# Tuning an antibody Fv against ribosomal protein bS16

The target was bS16, a protein of the bacterial small ribosomal subunit. The binding site centred on a helix with both charged and hydrophobic side chains, along with the loop after it and a neighbouring strand.

Target sequence: MLMIRLSRRGARKQPHYRIVVIEKDRARDGRSVEVVGTYNPRTNPGSIELKRERVEYWVSKGAQMSDRVKKLWDKTPAAPASVA

Starting Fv: VH: QVQLVQSGAEVKKPGSSVKVSCKASGGSFSSVRIHWVRQAPGQGLEWMGGIFPSDGTTDYNQRFKGRVTITADESTSTAYMELSSLRSEDTAVYYCARTKFSLFRKTYETYWGQGTLVTVSS VL: DIVMTQTPLSLSVTPGQPASISCRSSQSILNLFGIYVLHWYLQKPGQSPQLLIYFASNRYSGVPDRFSGSGSGTDFTLKISRVEAEDVGVYYCMQGFGGSDTFGQGTKLEIK

Predicted complex (target, then binder):
Amino acid sequence: MLMIRLSRRGARKQPHYRIVVIEKDRARDGRSVEVVGTYNPRTNPGSIELKRERVEYWVSKGAQMSDRVKKLWDKTPAAPASVA
Amino acid sequence: QVQLVQSGAEVKKPGSSVKVSCKASGGSFSSVRIHWVRQAPGQGLEWMGGIFPSDGTTDYNQRFKGRVTITADESTSTAYMELSSLRSEDTAVYYCARTKFSLFRKTYETYWGQGTLVTVSS
Amino acid sequence: DIVMTQTPLSLSVTPGQPASISCRSSQSILNLFGIYVLHWYLQKPGQSPQLLIYFASNRYSGVPDRFSGSGSGTDFTLKISRVEAEDVGVYYCMQGFGGSDTFGQGTKLEIK
């Protein structure tokens, strides 16, 4: 089962996150399938970077989102781009 | 025009390896996924795996466990599939395919190579 | 793996008549955004597969409007409203949802 979740990378009291795709059933050593973004809550406003096409690919493969990732996803504009 | 041109037919002995190339022209190799699909004579289609050429992220069909290696070179717009420990059952046409899509825009772009016949015989 | 089961496996149709091909998945292929990851391909004799329908019901660019896809749950259908001679070949459904992409067995369409 594929999951998109936060992975903490920052120093104690200075959190910095990667947004990672992981396969729970086969990830006993904790290796991620892919890093699809970053989140730095220490910036003002908090900095969210998402590789939108990569997230959509893994969602197409059945990936789920943790509650925290879903909230970050909802904060990032997903409005359709205009086609001229 | 996007085109995928694959390397030519090969005849291999059991136990050896084959490496098939797939060169894209006329389009970006970034932001796409390259898939490999094979078809044994008289049989259906079988997905082998895929790669994002931009960073080398791969995904494999578990049926091929450790026999398939998929790589890509974004600078030359070429993907490769290597199948090791060949058996007669690996005789097939091997296709590459390029896909890119958006779930929210409901767009889909796909192109297939011409196929590469690999024959495994003693 | 998600098993894709097509019926029928062979179909013989008089030109101008409709055709219908069913595809059933062994489990859900609905993603968290509410989209079925189900595609239909045609492989004409001697050719590479060509995409007809993506995400269950979207017609690919250049595909005639006589082709349509539908379905929900685990049951999906490809319909051809009026079969033409150029439609001869093998039709495959394919799911891209699970850990491995999987194809149905194929449905061979022939002209009577």

All structures and binding changes here were computed, and none was confirmed by measurement. Numbering runs sequentially along each chain rather than following an antibody scheme. Binder residues are marked VH or VL, and each variant was compared with its parent, the best design up to that point.

## VH Leu103Lys

The predicted affinity with VH Leu103Lys trailed the parent's by a wide margin. This CDR-H3 leucine had rested against target Glu56 and Val59, with a backbone hydrogen bond to Glu56. Lysine might seem a good partner for glutamate, but the variant could not be placed reliably, and the lost hydrophobic packing probably mattered more.

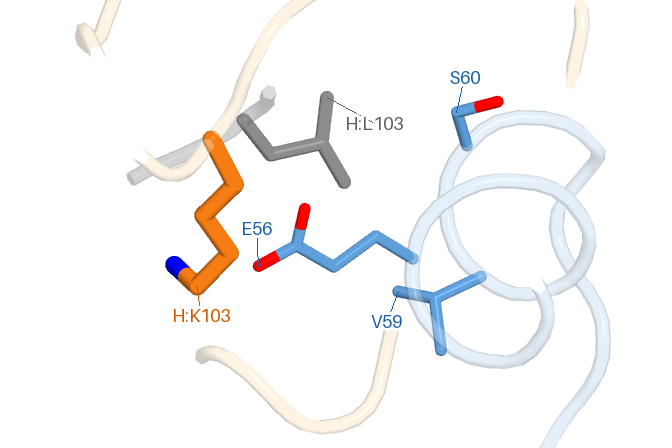
VH Leu103Lys, with the old side chain in gray, the new one in orange, and target Glu56, Val59 and Ser60 in blue. Here and below, any dashes link polar atoms that lie close in one sampled model; the text follows the consensus of the predictions, so the two can differ.

## VH Phe52Asn

With VH Phe52Asn included, the binder was expected to underperform the parent badly. The CDR-H2 ring had lain against Arg54 and Tyr57 on the target helix. No dependable pose emerged with asparagine, which was presumably too small and polar to replace that broad surface.

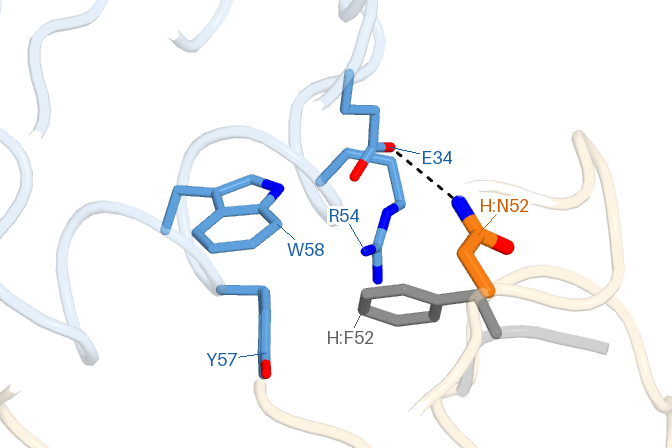
VH Phe52Asn beside target Glu34, Arg54, Tyr57 and Trp58.

## VH Arg33Glu

Against the parent, VH Arg33Glu came out far worse in the prediction. The CDR-H1 arginine had both packed against target Tyr57 and hydrogen-bonded to it. Glutamate shortened the side chain and reversed its charge, and the uncertain structure left open which mattered more.

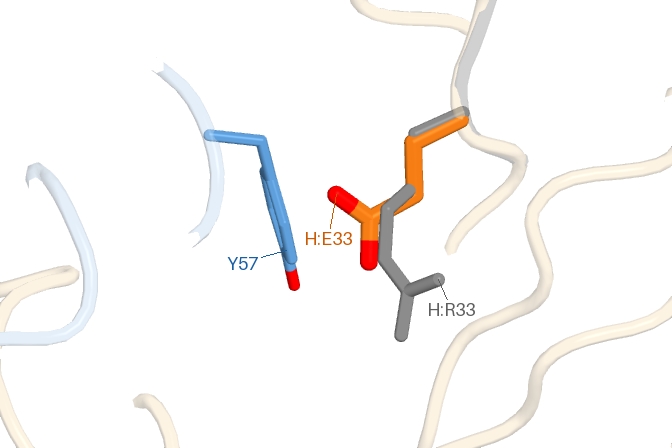
VH Arg33Glu, overlaid on the parent's pose, near target Tyr57.

## VH Lys100Tyr

According to the structural model, VH Lys100Tyr sharply decreased binding. The CDR-H3 lysine had only grazed target Glu53, and the variant had no clear pose, so contacts explained little. A positive charge may have suited this acidic spot, or the ring may have disturbed the loop.

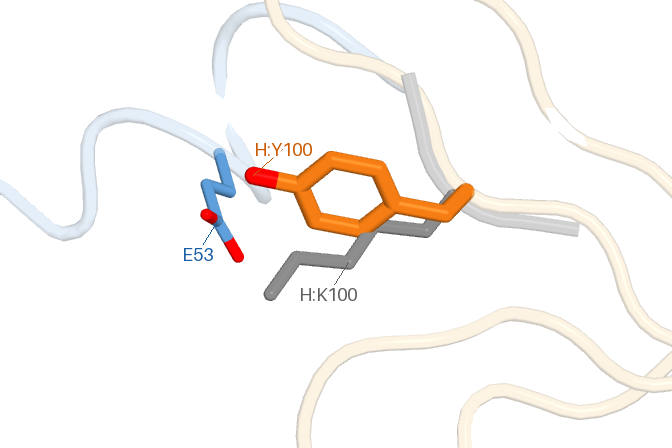
VH Lys100Tyr, overlaid on the parent's pose, near target Glu53.

## VL Gly99Glu

The VL Gly99Glu substitution severely hurt predicted binding. The glycine had sat just within reach of target Lys61, which was hydrogen-bonded to the backbone at VL Gly96 and Gly98. The new complex was uncertain, but a side chain here could have distorted the stretch of CDR-L3 that held the lysine.

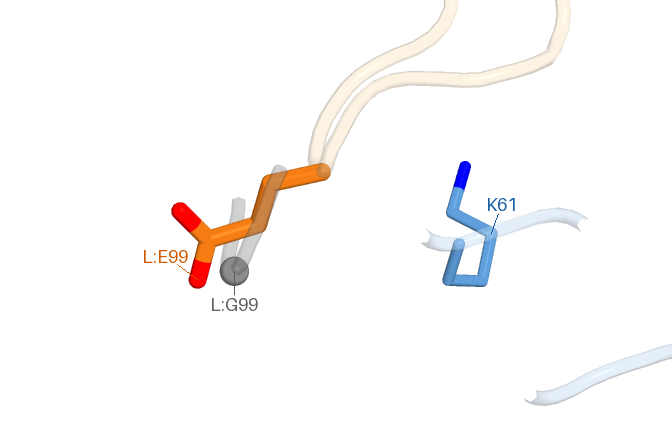
VL Gly99Glu beside target Lys61.

## VH Phe101His

The VH Phe101His variant was predicted to bind more weakly than the parent. This CDR-H3 phenylalanine had covered target Tyr57 and Ser60. Histidine gave no trustworthy pose, and its smaller, more polar ring was probably a poorer match for that surface.

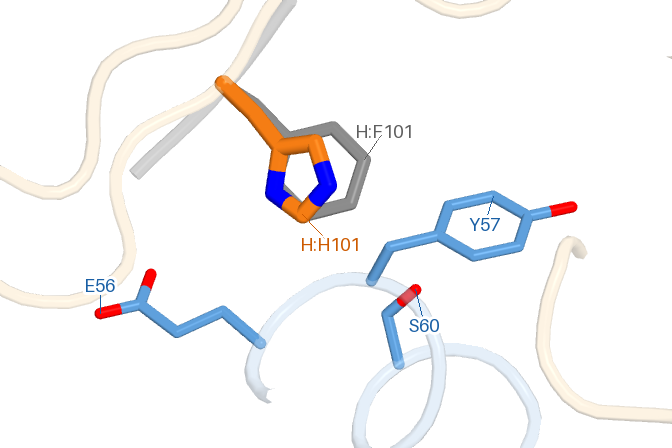
VH Phe101His, overlaid on the parent's pose, with target Glu56, Tyr57 and Ser60.

## VL Asp101Asn

The computed affinity with VL Asp101Asn fell far below the parent's. The CDR-L3 aspartate had formed a salt bridge with target Lys61. The variant's placement was unresolved, but asparagine is nearly the same size, which pointed to the missing charge as the cause.

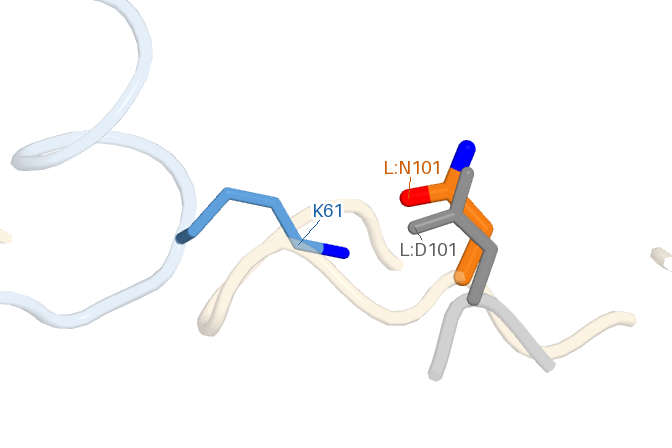
VL Asp101Asn, overlaid on the parent's pose, near target Lys61.

## VH Asp55Gln

Carrying VH Asp55Gln, the binder was expected to outbind the parent. The CDR-H2 aspartate had made a salt bridge with target Arg54, but had also sat close to the negative charge of target Glu34. Neutral glutamine packed against Arg54 instead, suggesting that removing the repulsion was worth more than the bridge.

Elsewhere, VH Leu103 gained contact with target Ser60, and VH Arg33 lost its hydrogen bond to target Tyr57. This variant became the parent.

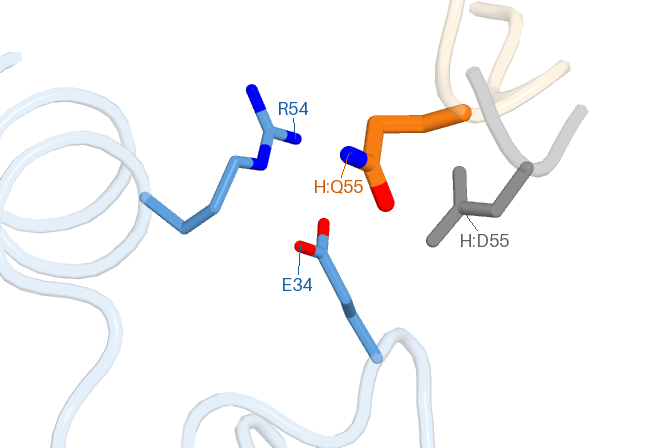
VH Asp55Gln with target Glu34 and Arg54.

## VL Asp101Ser

Compared with the new parent, VL Asp101Ser was predicted to be far worse, and its pose was unreliable. Serine, like asparagine, could not form the salt bridge to target Lys61. Together, the two variants suggested that polarity was no substitute for negative charge here.

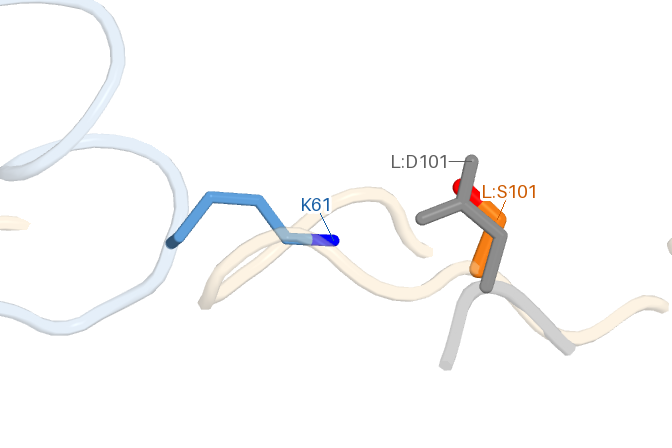
VL Asp101Ser, overlaid on the parent's pose, near target Lys61.

## VH Phe101Trp and VH Ser102Arg

In the model, VH Phe101Trp with VH Ser102Arg greatly decreased binding. The phenylalanine had packed against target Tyr57 and Ser60, while the serine had only brushed target Glu56. Two larger neighbours may have crowded CDR-H3, but no convincing complex emerged, and neither could be blamed alone.

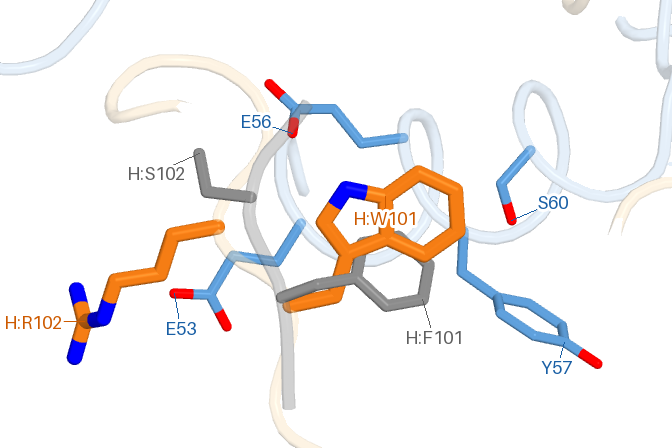
VH Phe101Trp and Ser102Arg, overlaid on the parent's pose, with target Glu53, Glu56, Tyr57 and Ser60.

## VL Phe33Val and VL Phe97Thr

Combining VL Phe33Val and VL Phe97Thr badly hurt modelled binding. The first ring, in CDR-L1, had nestled against a hydrophobic patch of target Val59, Met65 and Trp73. The second, in CDR-L3, had lain over target Gly62. The smaller replacements probably covered less surface, although their placement was uncertain and their effects could not be separated.

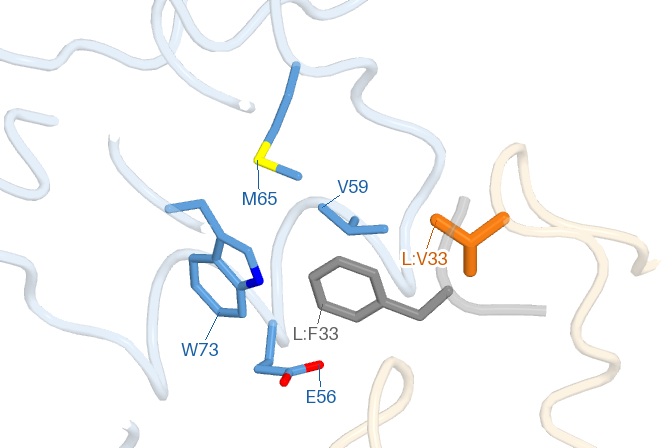
VL Phe33Val with target Glu56, Val59, Met65 and Trp73.

## VH Thr57Leu and VH Thr110Asp

The variant with VH Thr57Leu and VH Thr110Asp was predicted to bind more strongly than the parent. In CDR-H2, threonine had scarcely reached target Glu34, Arg54 and Trp58, whereas the longer leucine settled against Glu34. VH position 110, in CDR-H3, made no lasting target contact before or after, and VH Arg33 lost its packing against target Tyr57.

The leucine's reach offered a plausible explanation, but an indirect effect of the aspartate could not be excluded. Both substitutions were carried forward.

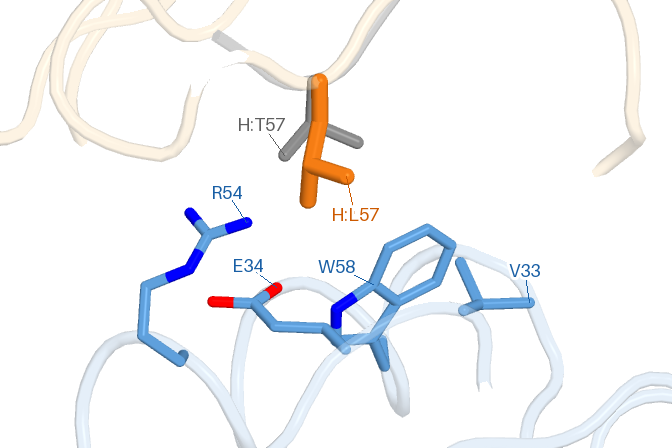
VH Thr57Leu with target Val33, Glu34, Arg54 and Trp58.

## VL Ile29Val

The predicted affinity with VL Ile29Val roughly equalled the parent's. Neither side chain at this CDR-L1 position engaged the target consistently, so trimming one carbon apparently mattered little. The parent kept its isoleucine.

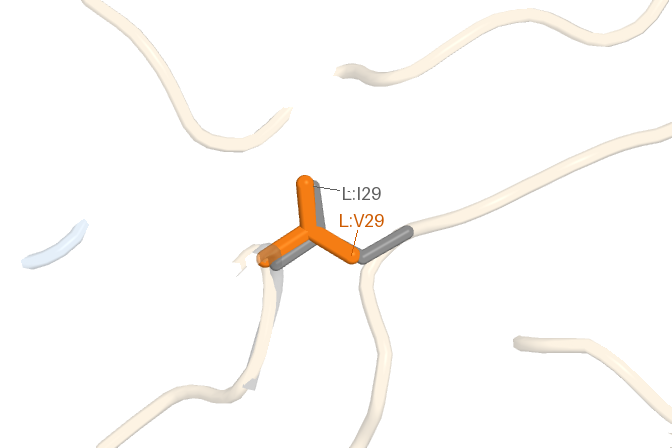
VL Ile29Val, with no target residue close enough to be drawn.

## VL Val37Met

With VL Val37Met in place, the binder was expected to outperform the parent. Both side chains at this CDR-L1 position touched target Ser60. Meanwhile, VL Phe97 gained packing against target Lys61, and VH Phe101 lost its contact with target Tyr57. The longer, flexible methionine may have adjusted how the Fv sat on the helix, though the contacts gave no clear cause. The substitution was kept.

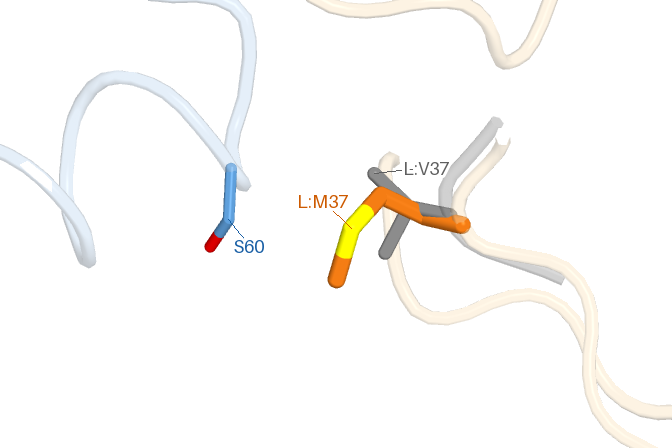
VL Val37Met beside target Ser60.

## VH Phe101Thr

Set against this parent, VH Phe101Thr was computed to be worse. The phenylalanine had still leaned on target Ser60, while threonine made no persistent contact with the target. It was probably too short to span the gap.

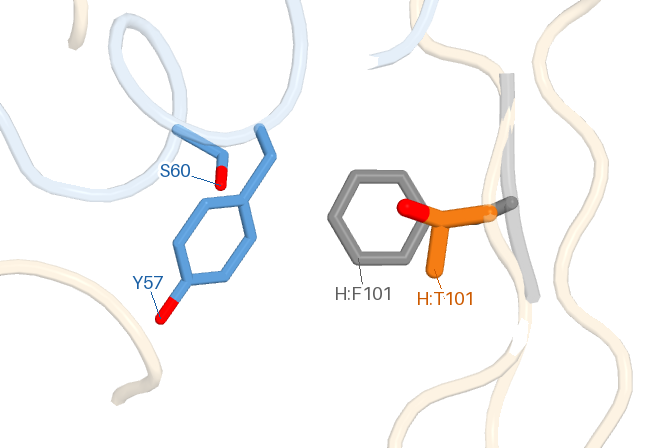
VH Phe101Thr with target Tyr57 and Ser60.

## VH Leu57Arg and VL Asn31Val

According to the model, VH Leu57Arg with VL Asn31Val decreased binding steeply. The leucine had packed against target Glu34, and the CDR-L1 asparagine against target Val59. Arginine near an acid and valine near a hydrophobic residue both looked reasonable on paper, yet the variant found no reliable pose. Either substitution, or both, could have been responsible.

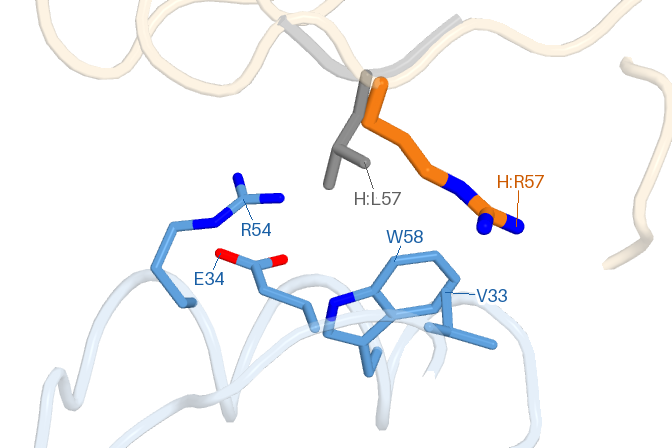
VH Leu57Arg, overlaid on the parent's pose, with target Val33, Glu34, Arg54 and Trp58.

## The resulting Fv

The best design carried VH Asp55Gln, VH Thr57Leu, VH Thr110Asp and VL Val37Met. It was predicted to bind far better than the starting Fv, with a confidently modelled interface.

Final sequences: VH: QVQLVQSGAEVKKPGSSVKVSCKASGGSFSSVRIHWVRQAPGQGLEWMGGIFPSQGLTDYNQRFKGRVTITADESTSTAYMELSSLRSEDTAVYYCARTKFSLFRKTYEDYWGQGTLVTVSS VL: DIVMTQTPLSLSVTPGQPASISCRSSQSILNLFGIYMLHWYLQKPGQSPQLLIYFASNRYSGVPDRFSGSGSGTDFTLKISRVEAEDVGVYYCMQGFGGSDTFGQGTKLEIK

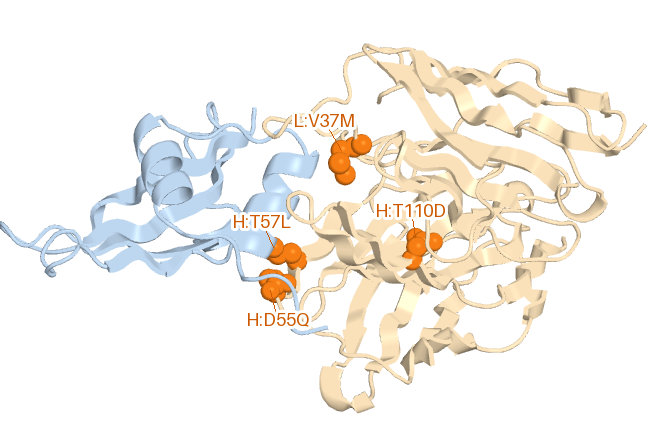
The whole final complex, with the target in pale blue, the binder in pale orange and the side chains that differ from the start as orange spheres.

## What bS16 wanted from a binder

The predictions favoured hydrophobic coverage of the helix and the loop after it. VH Phe52 lay against target Arg54 and Tyr57, and VH Leu103 against target Glu56, Val59 and Ser60. At VH 101, also over target Ser60, phenylalanine was preferred to histidine or threonine. VL Phe33 covered target Val59, Met65 and Trp73, and VL Phe97 covered target Lys61 and Gly62, though these two rings were tested only together.

Target Lys61 called for a negative charge at VL 101, backed by hydrogen bonds from the glycine-rich CDR-L3 backbone. Where target Glu34 and Arg54 lay close together, the predictions preferred neutral glutamine to aspartate at VH 55. They also favoured methionine over valine at VL 37, and leucine at VH 57 when paired with aspartate at VH 110.

The changes to avoid were shrinking the contact aromatics, neutralising VL Asp101, and swapping VH Arg33 for an acid or VH Lys100 for tyrosine. Adding a charge simply because an opposite one lay nearby, as at VH 103 and VL 99, was also predicted to weaken binding greatly.